Mutations in a nanobody designed against a bacterial plasmid stabilization system protein

A methionine on a helix of the target, a bacterial plasmid stabilization system protein, lay against three hydrophobic side chains of the starting nanobody. The site also included charged residues along that helix and an adjacent strand. Every structure and binding effect described here was predicted by computation, not measured.

Target sequence: MYQVIVLPKALKDLSNLDKSIAKRVTDKLMWLSDKIETINPLALKSNLSGFYKLKIGGYRALYDIDHIKKIIYVHKIGHRKEIYKY

Starting nanobody sequence: QVQLQESGGGLVQAGGSLKLSCTASGLTSGILIMGWFRQIARKKREFVASIFVPGGSTNYLDSVKGRFIISRDDAKNTLYLQMNSLKPEDTAVYYCAALASSLLGGSLVLRLYWGQGTQVTVSS

The two are predicted to dock like this:
Amino acid sequence: MYQVIVLPKALKDLSNLDKSIAKRVTDKLMWLSDKIETINPLALKSNLSGFYKLKIGGYRALYDIDHIKKIIYVHKIGHRKEIYKY
Amino acid sequence: QVQLQESGGGLVQAGGSLKLSCTASGLTSGILIMGWFRQIARKKREFVASIFVPGGSTNYLDSVKGRFIISRDDAKNTLYLQMNSLKPEDTAVYYCAALASSLLGGSLVLRLYWGQGTQVTVSS
Repeated sequence: MYQVIVLPKALKDLSNLDKSIAKRVTDKLMWLSDKIETINPLALKSNLSGFYKLKIGGYRALYDIDHIKKIIYVHKIGHRKEIYKY
Repeated sequence: QVQLQESGGGLVQAGGSLKLSCTASGLTSGILIMGWFRQIARKKREFVASIFVPGGSTNYLDSVKGRFIISRDDAKNTLYLQMNSLKPEDTAVYYCAALASSLLGGSLVLRLYWGQGTQVTVSS
């Protein structure tokens, strides 16, 4: 239902992951497209206000949502210990 | 852009088989993952199966494991779902999905594409 766009930074992040992790991330992004209207997205705070996190094992995808256009924008993908820095 | 067209749906008796196809057209060289979802009447859409193009690893909904086989013909840009031992509860509209590279303002992105769906009806 919602479109998913993996933005250039997140695409580079994805290309640097091991293939097994990249597969899990891409499966979870397809899941998110289908489920976004029914779940309670996990909002981030402080300097990341306006973003949400998607959990994929020890990894996270940071995204925001345009509900008018029905688009999910994925900005960053990384390990939970690294992804919130910056 | 990428366009997805499903085919092969229809009416089949319980215990029977069907093979669904999904042909990708347009800028298909950057497809990273393809999959099948289904919409059962009065239920939310659910994941059925996926294939990760690098290496061909697959993932399945538990209730279809051993009955459904996802595969892809790279040369034809066609995704398949072989559905065996069909049950009435498999009755649904089946949707093809693909995550593929695209351009957004000259920058390379990935975008998720959906087909329009094909009806599968399994009679008891």

Residues were numbered sequentially along each chain, not by an antibody scheme. All mutations were made in the binder, and each mutant was built from and compared with the template, the best design up to that point.

(1) Leucine 99 to glycine, in CDR3, gave far weaker predicted binding than the template. Leu99 had rested against target Thr26, whereas glycine only grazed target Met30. Elsewhere, binder Ile33, Arg45 and Ser57 lost contacts with target Met30, Lys35 and Lys23, respectively, while binder Phe47, Thr58 and Ala97 gained contacts with target Asp27, Lys23 and Met30. This rearrangement apparently did not make up for the missing side chain.

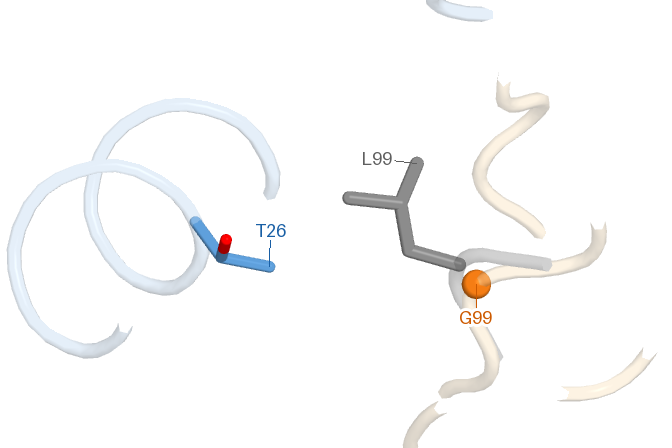
Leucine 99 to glycine beside target Thr26, with the old side chain in gray, the new residue in orange and the target in blue. Only one of the repeated predictions is pictured each time, with dashes for its possible hydrogen bonds; the text follows the consensus of the predictions, so the two can differ.

(2) Phenylalanine 52 to aspartate, in CDR2, produced much looser modelled binding than the template. The ring had covered target Lys19, Ala22 and Lys23, and the mutant could not be placed reliably. This suggested that the lysines served more as a nonpolar surface, through their methylene groups, than as charge partners.

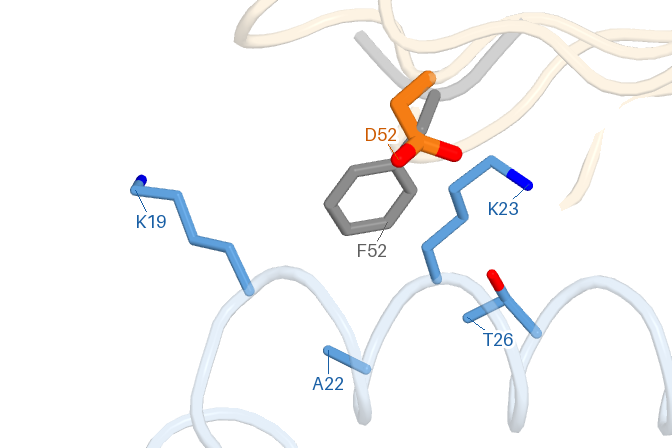
Phenylalanine 52 to aspartate, overlaid on the template pose, with target Lys19, Ala22, Lys23 and Thr26.

(3) Once serine 50 to glycine was introduced in CDR2, the predicted interaction weakened sharply. Serine had formed a hydrogen bond with target Asp27, and no dependable complex emerged without it. Loss of the hydroxyl, or added backbone flexibility, may have been responsible.

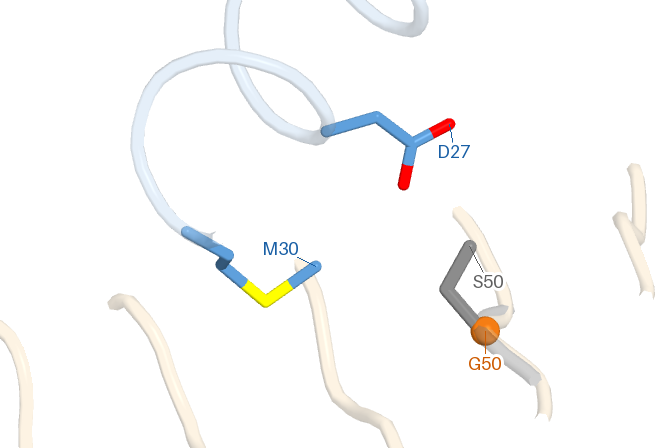
Serine 50 to glycine, overlaid on the template pose, with target Asp27 and Met30.

(4) Our calculations indicated that asparagine 59 to glutamine with leucine 110 to lysine strongly disfavored complex formation. Binder Asn59 in CDR2 had only brushed target Lys23 and Asp27. Binder Leu110 in CDR3 had shared a backbone hydrogen bond with target Val6 and lain against Val6 and Leu11. The mutant's binding mode was uncertain. A charge on this hydrophobic patch was a plausible cause, although neither mutation was tested alone.

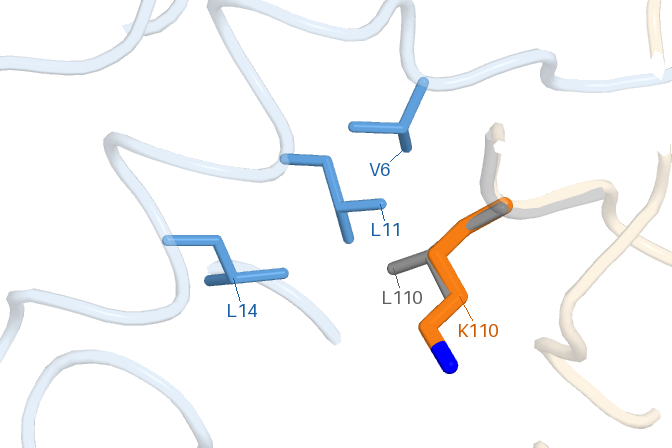
Leucine 110 to lysine, with target Val6, Leu11 and Leu14.

(5) Leucine 99 to aspartate was predicted to bind far more weakly than the template. A carboxylate replaced the nonpolar group touching target Thr26, and no clear pose resulted. Stripping water from a charge there was probably costly.

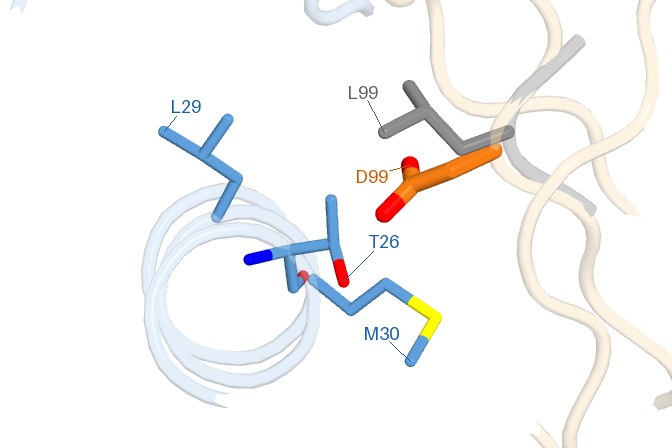
Leucine 99 to aspartate, overlaid on the template pose, with target Thr26, Leu29 and Met30.

(6) Phenylalanine 52 to histidine produced much looser computed binding than the template. The complex was poorly defined. Although aromatic, the smaller, more polar ring seemed unable to stand in for phenylalanine against target Lys19, Ala22 and Lys23.

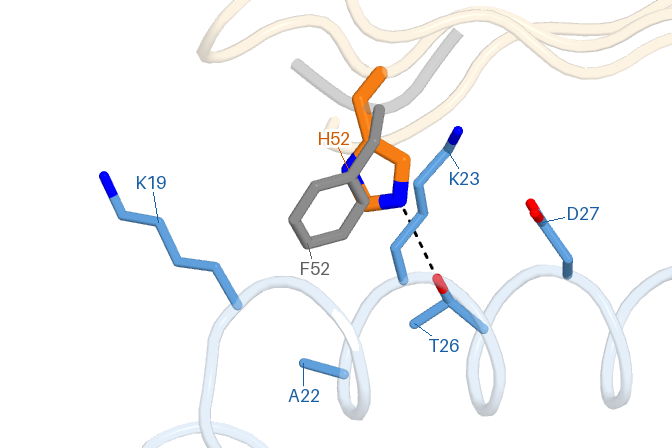
Phenylalanine 52 to histidine, with target Lys19, Ala22, Lys23, Thr26 and Asp27.

(7) Once leucine 99 to tyrosine was introduced, the modelled interaction weakened greatly. No trustworthy placement was found. The space that leucine had occupied beside target Thr26 may not have accommodated a bulky, rigid phenol.

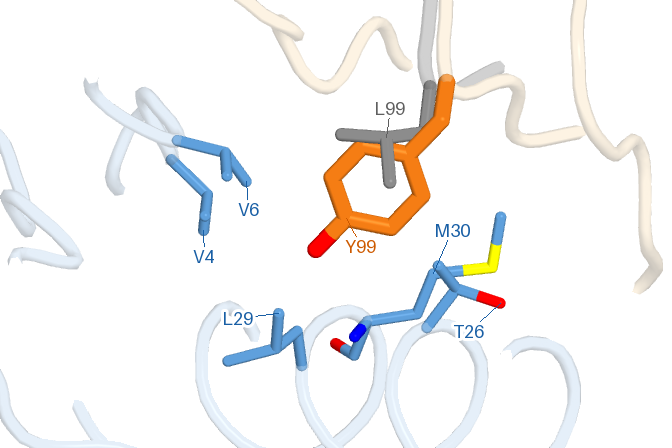
Leucine 99 to tyrosine, with target Val4, Val6, Thr26, Leu29 and Met30.

(8) Calculations indicated that valine 109 to serine with leucine 110 to isoleucine strongly disfavored the complex. Binder Val109 had contacted target Ile5 and Pro8, and binder Leu110 had contacted target Val6 and Leu11. The mutant's geometry was unresolved. Either reduced nonpolar surface at 109 or altered branching at 110 could have disturbed the fit along the target strand.

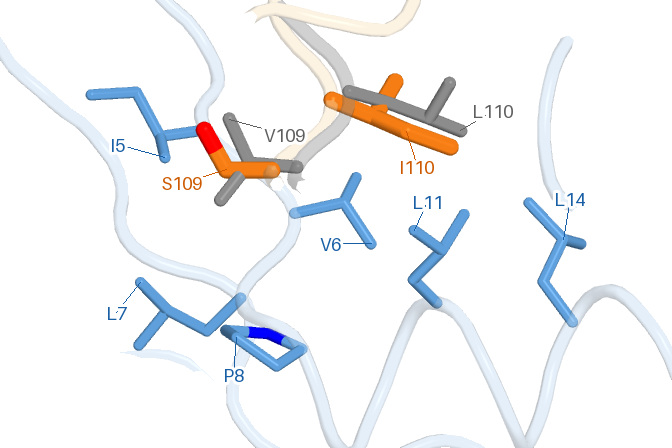
Valine 109 to serine and leucine 110 to isoleucine, with target Ile5, Val6, Leu7, Pro8, Leu11 and Leu14.

(9) Serine 50 to isoleucine with arginine 111 to alanine gave far weaker predicted binding than the template. The pair removed both the hydroxyl bonded to target Asp27 and the long CDR3 side chain lying on target Ile5. No reliable complex was obtained, and the two effects could not be separated.

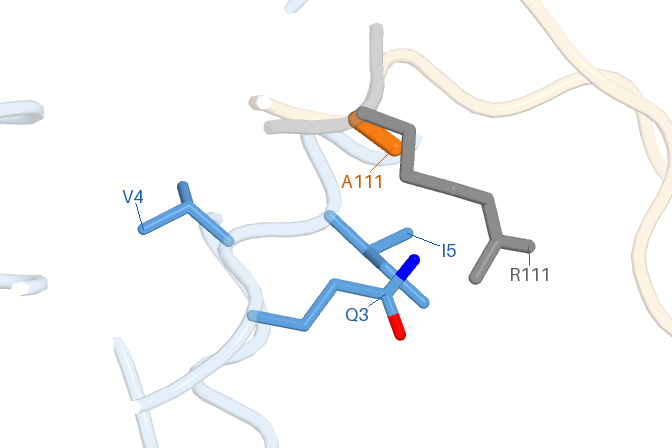
Arginine 111 to alanine, with target Gln3, Val4 and Ile5.

(10) Leucine 99 to glutamine produced much looser modelled binding than the template. The pose was again uncertain. Because glutamine is uncharged and close to leucine in size, the surface near target Thr26 appeared to need nonpolar character as well as a suitable volume.

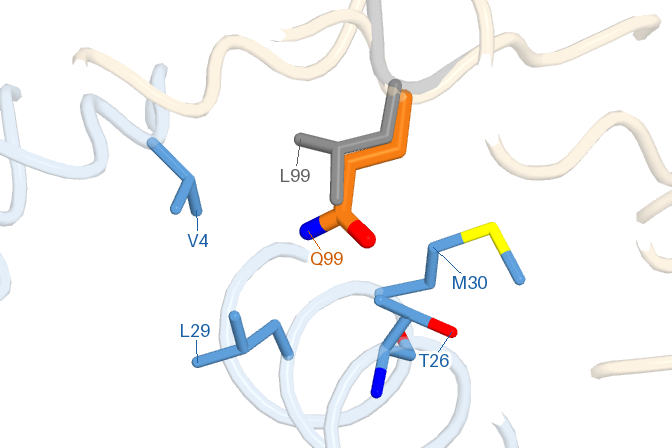
Leucine 99 to glutamine, overlaid on the template pose, with target Val4, Thr26, Leu29 and Met30.

(11) Once serine 57 to glycine and leucine 108 to lysine were introduced, the predicted interaction strengthened. In CDR2, Gly57 kept only a trace of serine's contact with target Lys23. In CDR3, Lys108 lay against target Leu11 as leucine had, presumably through its hydrocarbon stem. These contacts did not explain the gain, and neither mutation could be credited alone. Both were carried into the template.

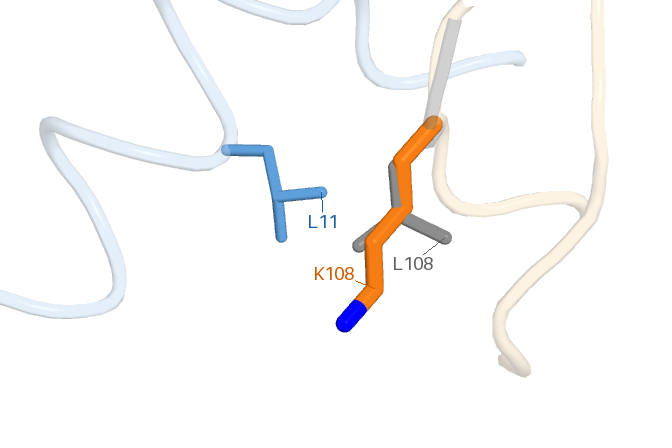
Leucine 108 to lysine, with target Leu11.

(12) Our calculations indicated that isoleucine 33 to asparagine, in CDR1, favored complex formation. Isoleucine had pressed against target Thr26, Asp27 and Met30. Asparagine stayed in contact with Thr26 and Met30 and added hydrogen bonds to Thr26 and Asp27. Its amide probably satisfied polar groups that isoleucine could only cover. This mutant became the template.

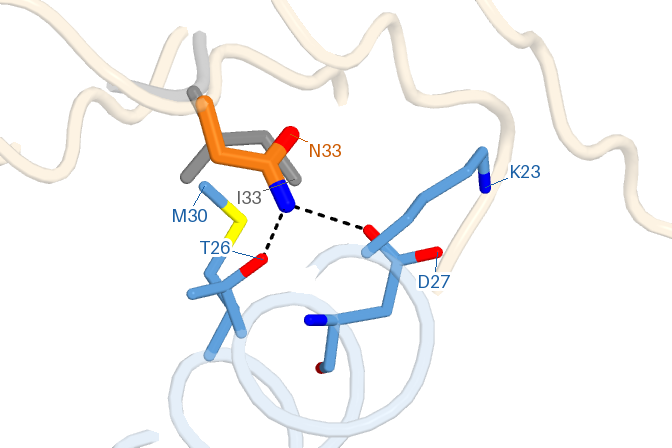
Isoleucine 33 to asparagine, with target Lys23, Thr26, Asp27 and Met30.

(13) Arginine 111 to lysine was about equivalent to the template in predicted binding. Both side chains rested on target Ile5, suggesting that the contact did not depend on the guanidinium group. The template kept arginine.

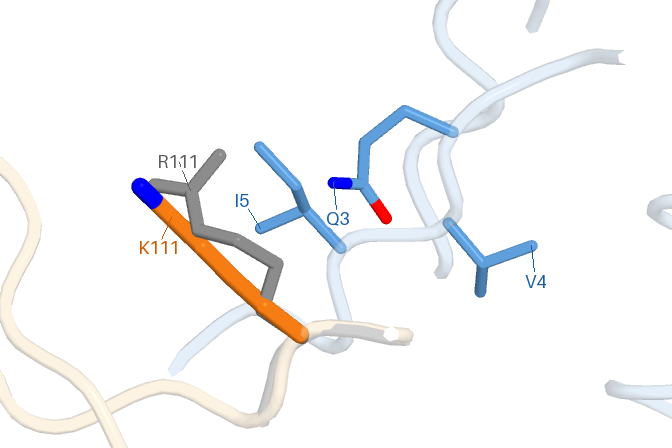
Arginine 111 to lysine, with target Gln3, Val4 and Ile5.

(14) Asparagine 59 to glutamate with leucine 110 to glutamate produced much looser computed binding than the template. The mutant had no well-defined pose. A charge at 110 probably suited target Val6 and Leu11 poorly, though repulsion between binder Glu59 and target Asp27 could also have contributed.

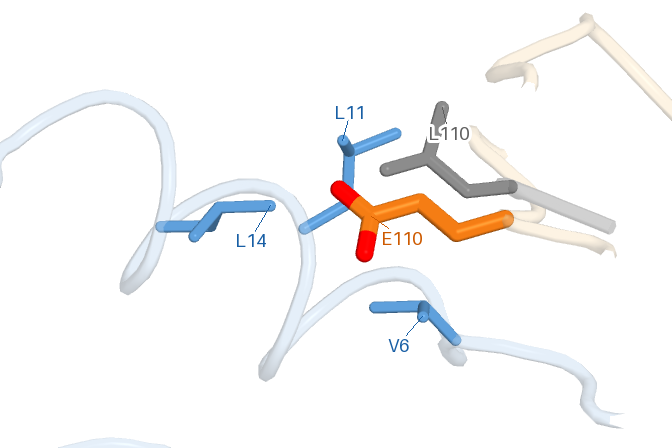
Leucine 110 to glutamate, overlaid on the template pose, with target Val6, Leu11 and Leu14.

(15) Once serine 101 to tyrosine was introduced in CDR3, the modelled interaction strengthened. Serine had made no consistent contact, whereas tyrosine reached target Leu11, likely burying more nonpolar surface beside binder Lys108 and Leu110. The mutation joined the template.

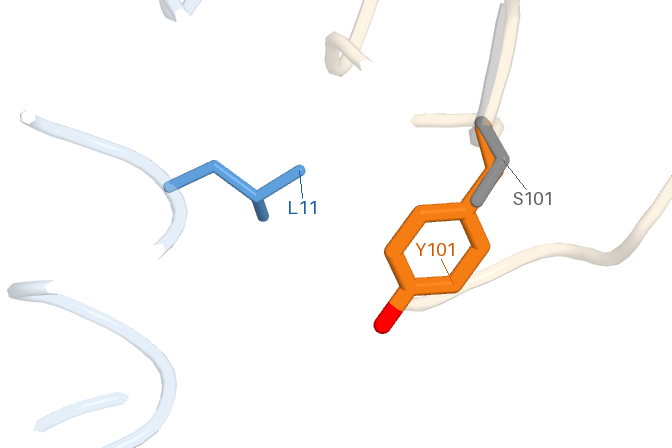
Serine 101 to tyrosine, with target Leu11.

(16) Calculations indicated that phenylalanine 52 to tryptophan strongly disfavored complex formation. The indole still met target Ala22 and Lys23 but exchanged Lys19 for Thr26. Binder Pro54 also lost target Lys19 and binder Val109 lost target Leu7, while binder Lys44 gained target Thr38. The larger ring may have shifted the nanobody on the helix.

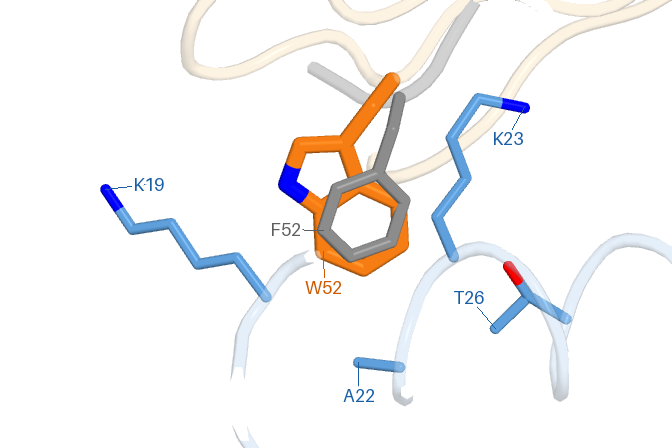
Phenylalanine 52 to tryptophan, with target Lys19, Ala22, Lys23 and Thr26.

(17) Leucine 99 to arginine with leucine 112 to methionine gave far weaker predicted binding than the template. Binder Leu99 had by then contacted both Thr26 and Met30 of the target. Binder Leu112 had lain against target Val4 and Met30, with a backbone hydrogen bond to Val4. The mutant could not be positioned with confidence. A poor fit for arginine would agree with the other results at 99, but an effect of methionine was not excluded.

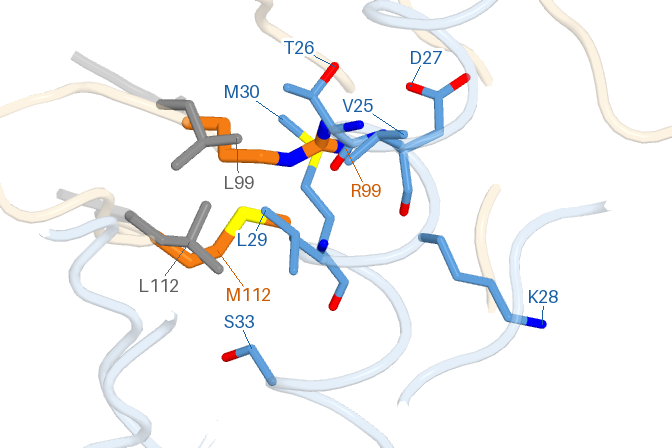
Leucine 99 to arginine and leucine 112 to methionine, overlaid on the template pose, with target Val25 through Met30 and Ser33.

The best design was mutant 15, which was predicted to bind far better than the starting nanobody. It carried isoleucine 33 to asparagine, serine 57 to glycine, serine 101 to tyrosine and leucine 108 to lysine.

Final nanobody sequence: QVQLQESGGGLVQAGGSLKLSCTASGLTSGILNMGWFRQIARKKREFVASIFVPGGGTNYLDSVKGRFIISRDDAKNTLYLQMNSLKPEDTAVYYCAALAYSLLGGSKVLRLYWGQGTQVTVSS

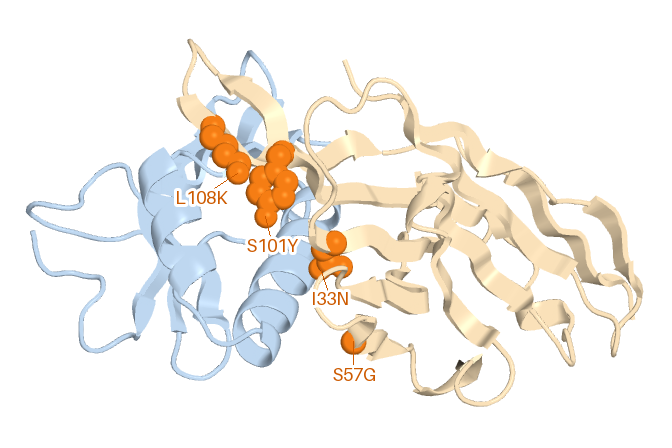
The final complex, with the target in pale blue, the binder in pale orange and side chains that differ from the start as orange spheres.

Along the target helix, the predictions favored closely fitted nonpolar side chains beside small hydrogen-bonding ones. Binder Phe52 covered target Lys19, Ala22 and Lys23, and binder Leu99 met target Thr26 and Met30. Binder Asn33 and Ser50 both hydrogen-bonded to target Asp27, and to Thr26 and Lys23, respectively. Framework contacts were present but untested: binder Phe37 touched target Met30, Arg45 formed a salt bridge with target Asp34, and Trp114 hydrogen-bonded to target Ser33.

Along the target strand, the predictions favored a largely hydrophobic CDR3 segment, with binder Leu110 and Leu112 pairing through the backbone with target Val6 and Val4, and binder Val109 covering target Ile5, Leu7 and Pro8. Either arginine or lysine served at 111, and tyrosine at 101 extended coverage of target Leu11. The changes most clearly disfavored were smaller, bulkier or more polar residues at binder positions 52 and 99, and glycine at 50. Replacing binder Leu110 also appeared best avoided, although that evidence came only from double mutants.